Interviewer: Which surface of the target does this binder cover?

Designer: A mostly helical, highly charged face of a DUF7793 domain-containing protein from Echinicola, along with a strand and loop near its N-terminus. The binder is a 124-residue nanobody.

Interviewer: The target sequence is: MQYITTNTQEFQLLDNGIIFSRVLPNKYLELEDGRENLKAVATLAPGKRVAIVVDISQAKGISKECRALYGTKQCAEIQYAAGIVAKSKFSKLLGKFFLGFNKPLFPIRLFSDSTMAMEWLKTMKDDEKK

The starting nanobody is: QVQLQESGGGLVQPGGSLRLSCAASGFTFSNYIMSWVRQAPGEGREWVSDILANGRVTFYADSVKGRFTIARDNVKNTLYLLMDSLKSDDTAVYYCARERITPGYSFKNRYDHWGQGTQVTVSS

How do they fit together?

Designer: Every structure and binding outcome here is computed, not measured. Numbering runs sequentially along each chain, with no antibody scheme. Target K39 lies against binder I33, L52, F59 and E99, and forms salt bridges with binder D50 and E99. Binder W47 and F59 rest on target R35, while binder R110 pairs with target E32 and E36. Each candidate is compared with the template, meaning the best design so far.

Interviewer: Is this binder improved by the mutations I33E and P103N?

Designer: It appears not; predicted binding worsens greatly. Binder I33, in CDR1, leans on target K39, while P103, in CDR3, grazes target I4, T5 and E36. The candidate has no reliable pose, and neither mutation can be blamed individually.

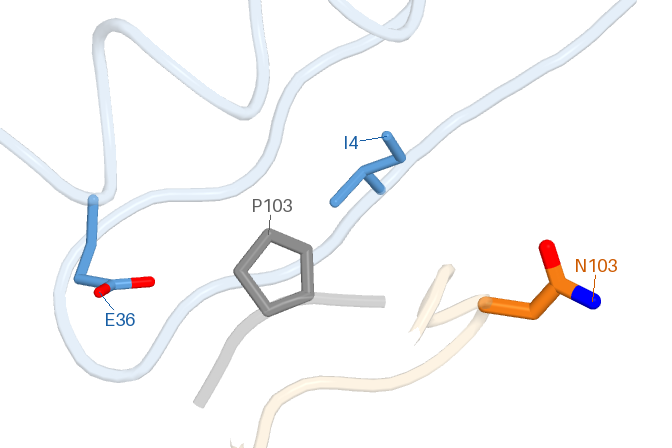
P103N overlaid on the template's pose, with the old side chain gray, the new one orange, and target I4 and E36 blue. In every panel, a dashed line is a polar contact in that particular model; the discussion ignores those that don't recur across predictions.

Interviewer: Would F59D make it bind any differently from the template?

Designer: Yes, far more weakly, by prediction. This CDR2 phenylalanine lies against target R35 and K39; with aspartate, no convincing complex emerges. An acid might seem suited to two basic residues, but their long hydrocarbon stems probably favor the ring.

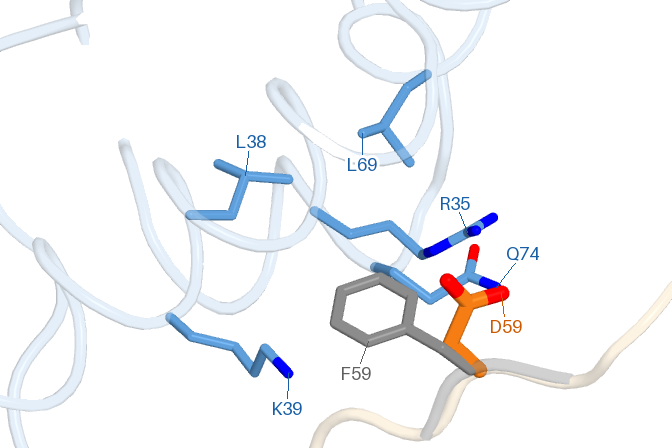
F59D overlaid on the template's pose, near target R35, L38 and K39.

Interviewer: What's the likely effect of L52Y?

Designer: Likely a loss in binding. The CDR2 leucine sits against target K39, and tyrosine leaves the binder's placement uncertain. A rigid ring may fit poorly in a space that suits leucine's shape.

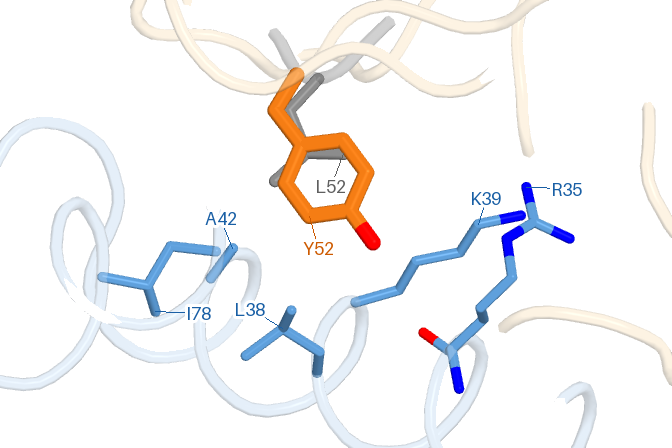
L52Y with target L38, K39, A42 and I78.

Interviewer: Would V57Y strengthen the binder's grip?

Designer: No, the modelled grip weakens sharply. Binder V57, also in CDR2, nestles among target Q74, E77 and I78. The candidate has no dependable pose, perhaps because tyrosine is too large for that niche.

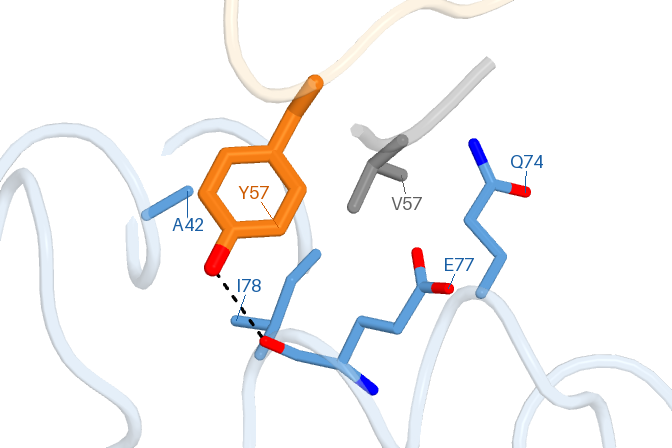
V57Y with target Q74, E77 and I78.

Interviewer: I need a binder at least as good as the template. Does R56E clear that bar?

Designer: No, it is predicted to fall far short. Binder R56 only brushes target E77, yet glutamate there leaves no trustworthy pose. Charges act beyond touching distance, so repulsion between the two acids is plausible.

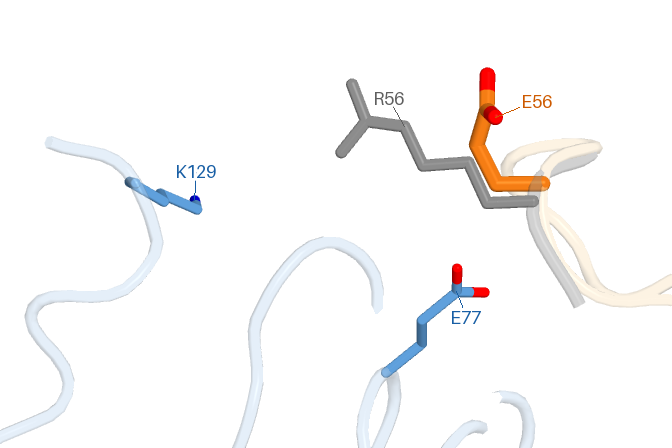
R56E with target E77 and K129.

Interviewer: Do L52I and F59Y together disrupt association with the target?

Designer: Yes, predicted association is badly disrupted. Both original residues contact target K39, and F59 also meets target R35. The mutations merely move a branch and add a hydroxyl, yet the binder cannot be placed with confidence. That suggests a tight fit at one or both positions.

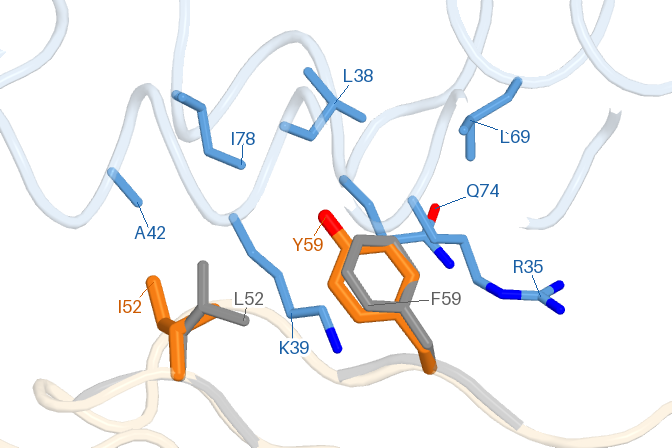
L52I and F59Y overlaid on the template's pose, near target R35, L38, K39 and A42.

Interviewer: Is the binder improved by I33T?

Designer: It appears not; computed binding is much worse. Isoleucine rests against target K39, whereas threonine yields no reliable complex. The smaller, more polar side chain may cover the lysine's stem poorly.

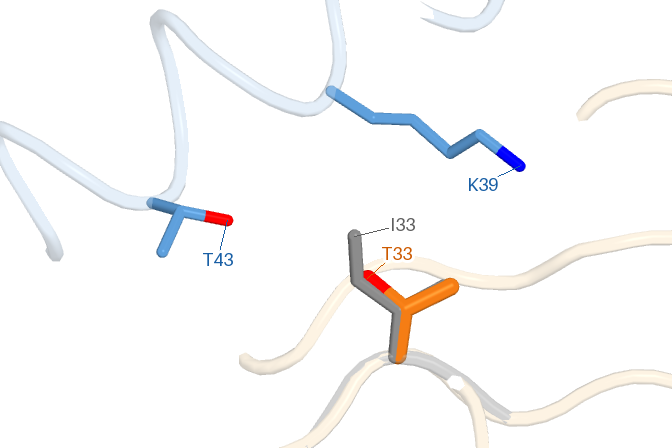
I33T overlaid on the template's pose, near target K39 and T43.

Interviewer: Would F59I with R110Y change how it binds?

Designer: Yes, it is expected to bind far more weakly. The candidate gives up the ring against target R35 and K39 and the charge that pairs with target E32 and E36. Its pose is unresolved, and either loss could be responsible.

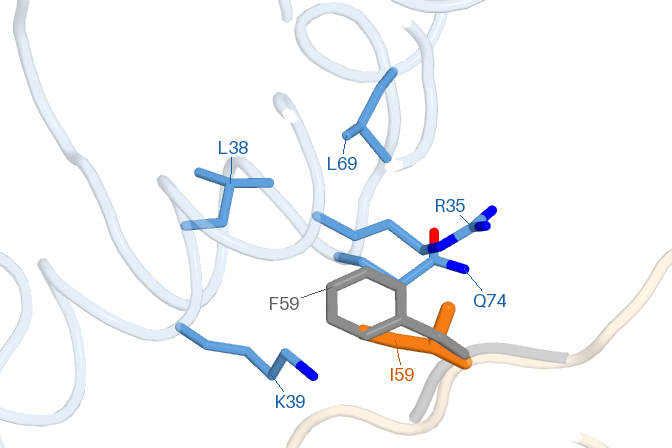
F59I overlaid on the template's pose, near target R35, L38 and K39.

Interviewer: What's the likely effect of F107R?

Designer: A large predicted gain, so this candidate replaces the starting design as the template. The CDR3 phenylalanine has no lasting contact, but arginine lies along target E32 and E36 and forms salt bridges with both and with D33. A positive charge plausibly suits this acidic cluster. The pose also shifts: binder P103 and Y105 gain backbone-to-backbone hydrogen bonds with target T5, and Y105 settles against target T6.

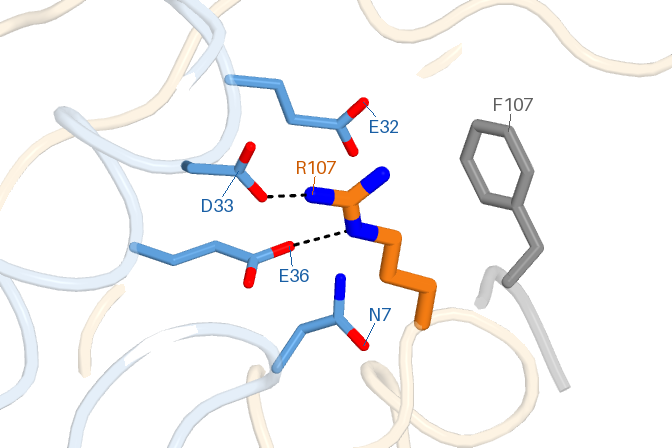
F107R near target N7, E32, D33 and E36, with the old binder overlaid on the new pose.

Interviewer: Would G104F with R107F tighten the grip?

Designer: No, the predicted grip weakens. Phenylalanine at 107 touches target N7, E32 and E36 but cannot make arginine's salt bridges. Binder G104 skims target T5, and F104 only skims target Y3 and T5. The lost charge is the likelier cause, though the mutations come together.

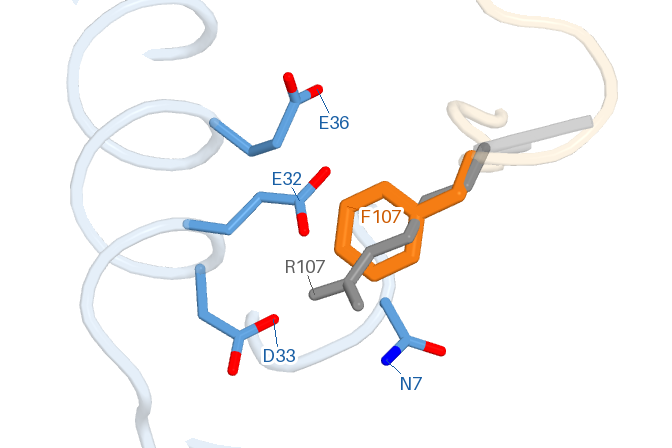
R107F with target N7, E32, D33 and E36.

Interviewer: Does R107Q at least match the template?

Designer: No, it falls well short in the prediction. Glutamine offers a hydrogen bond to target E32 in place of the salt bridges, apparently a poor substitute. Binder L52 gains contact with target A42, but binder P103 loses its backbone bond to target T5.

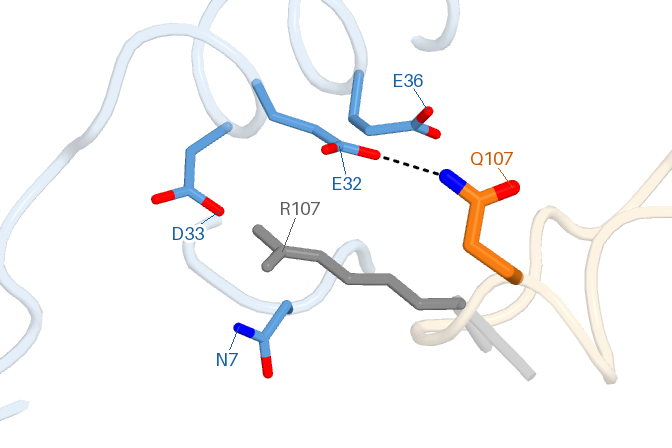
R107Q with target N7, E32, D33 and E36.

Interviewer: Do P103Y and R107F disrupt association?

Designer: Yes, severely, as modelled. Binder F107 loses the salt bridges and only grazes target T5, T6 and E36. Binder Y103 meets target Q2, but neither it nor binder Y105 keeps the backbone bond to target T5. Binder D50 gains packing against target K39, while binder F59 leaves target L38. The mutations' shares cannot be separated.

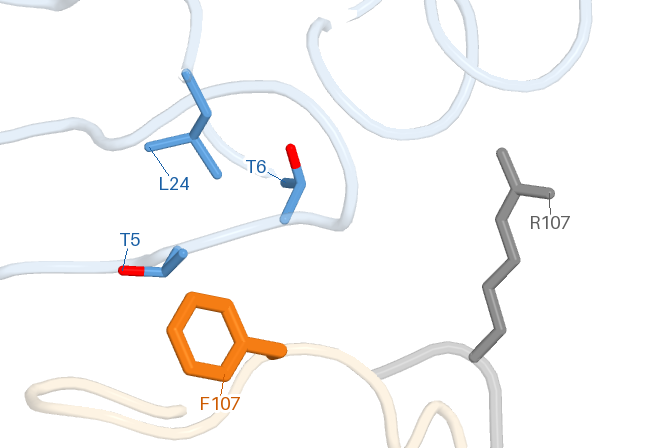
R107F near target T5, T6 and L24, with the old binder overlaid on the new pose.

Interviewer: Is the binder improved by A53F?

Designer: It appears so; predicted binding improves, and this becomes the template. Alanine at this CDR2 position makes no persistent contact, whereas phenylalanine reaches target A42 and T43. Their methyl groups probably give the ring a surface to bury.

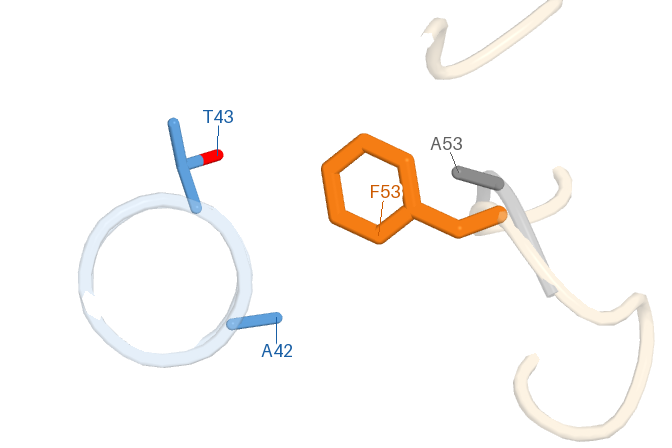
A53F with target A42 and T43.

Interviewer: Would R107G leave it binding any differently?

Designer: Yes, more weakly, by prediction. Glycine has no side chain to reach target E32, D33 and E36, which probably explains the loss. Binder P103 also loses its bond to target T5, and binder Y105 its contact with target T6, although binder D50 gains packing against target K39.

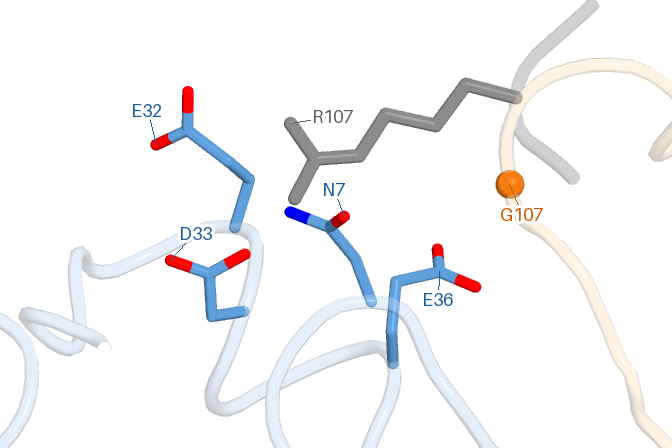
R107G with target N7, E32, D33 and E36.

Interviewer: What's the likely effect of F53P?

Designer: A predicted loss in binding. The phenyl ring covers target A42 and T43, while proline makes no stable contact. That supports the idea that reaching this patch matters.

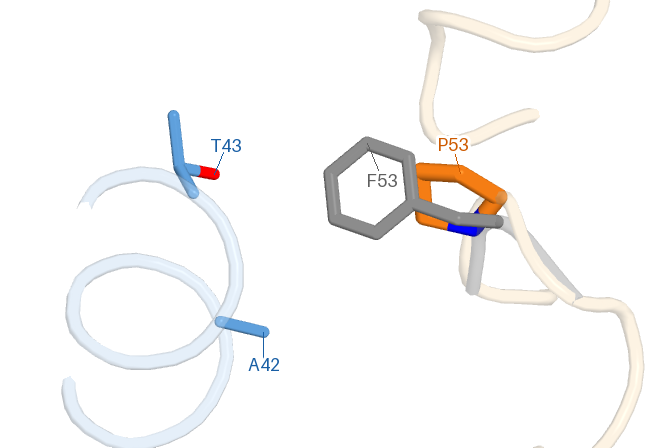
F53P with target A42 and T43.

Interviewer: Would F53Y with G104R strengthen the grip?

Designer: Yes, computed binding strengthens, and both mutations enter the template. Tyrosine keeps the contact with target A42 and T43 and adds a hydrogen bond to T43. Binder R104, like the glycine, only brushes target T5, and binder R110 loses its salt bridge to target E32. The new hydrogen bond is a plausible explanation, but no candidate isolates either mutation.

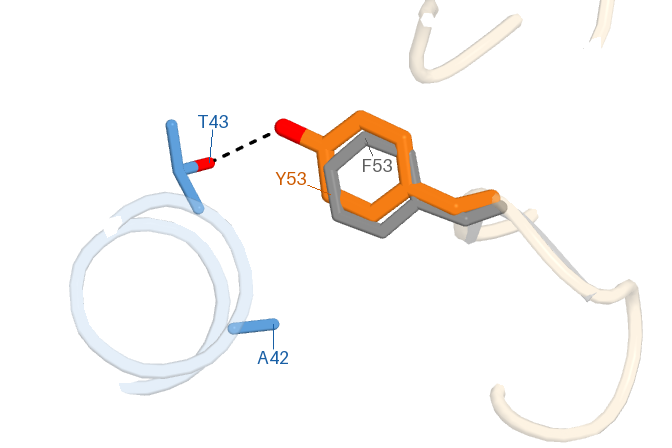
F53Y with target A42 and T43.

Interviewer: Do L52A and R56K disrupt association?

Designer: Yes, predicted association suffers greatly. In this template, binder L52 rests on target K39, and binder R56 lies against target E77 in a salt bridge. The candidate has no credible pose. Alanine removes bulk, and lysine keeps the charge but changes its geometry; either might matter.

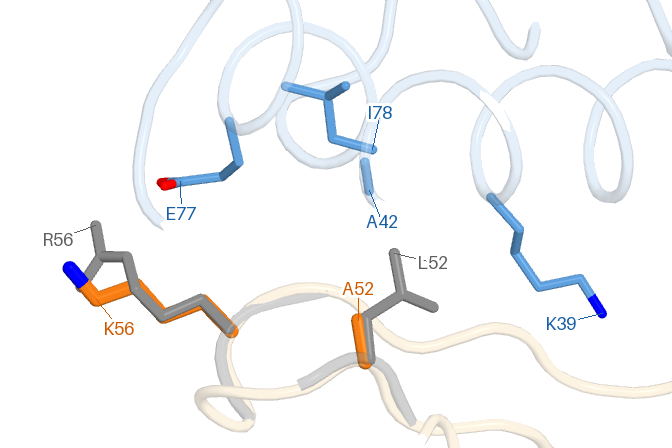
L52A and R56K overlaid on the template's pose, near target K39, A42, E77 and I78.

Interviewer: Which design ranks best overall?

Designer: The one carrying A53Y, G104R and F107R relative to the start. It is predicted to bind far better than the starting design, with a confidently modelled interface.

Its sequence is: QVQLQESGGGLVQPGGSLRLSCAASGFTFSNYIMSWVRQAPGEGREWVSDILYNGRVTFYADSVKGRFTIARDNVKNTLYLLMDSLKSDDTAVYYCARERITPRYSRKNRYDHWGQGTQVTVSS

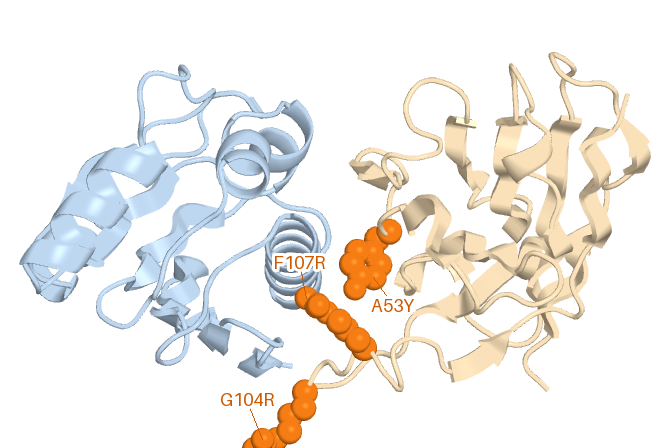
The whole final complex, with the target pale blue, the binder pale orange, and side chains that differ from the start as orange spheres.

Interviewer: So what does this target want from a binder?

Designer: The predictions favor surrounding target K39 with hydrophobic side chains, binder I33, L52 and F59, while binder D50 and E99 answer its charge. Near target E77, they favor a compact valine at binder position 57 and arginine at 56.

They also favor arginine at binder position 107, facing target E32, D33 and E36, and an aromatic ring at 53, over target A42 and T43. Binder P103 and Y105 hold target T5 through their backbones. The value of binder R104 is unresolved, and binder R110 ends up without its salt bridges, near the like charge of target K39.

The predictions argue against acids at binder positions 56 and 59, tyrosine at 52 or 57, threonine at 33, proline at 53, and uncharged residues at 107. Around target K39, even a conservative pair of mutations is expected to be costly.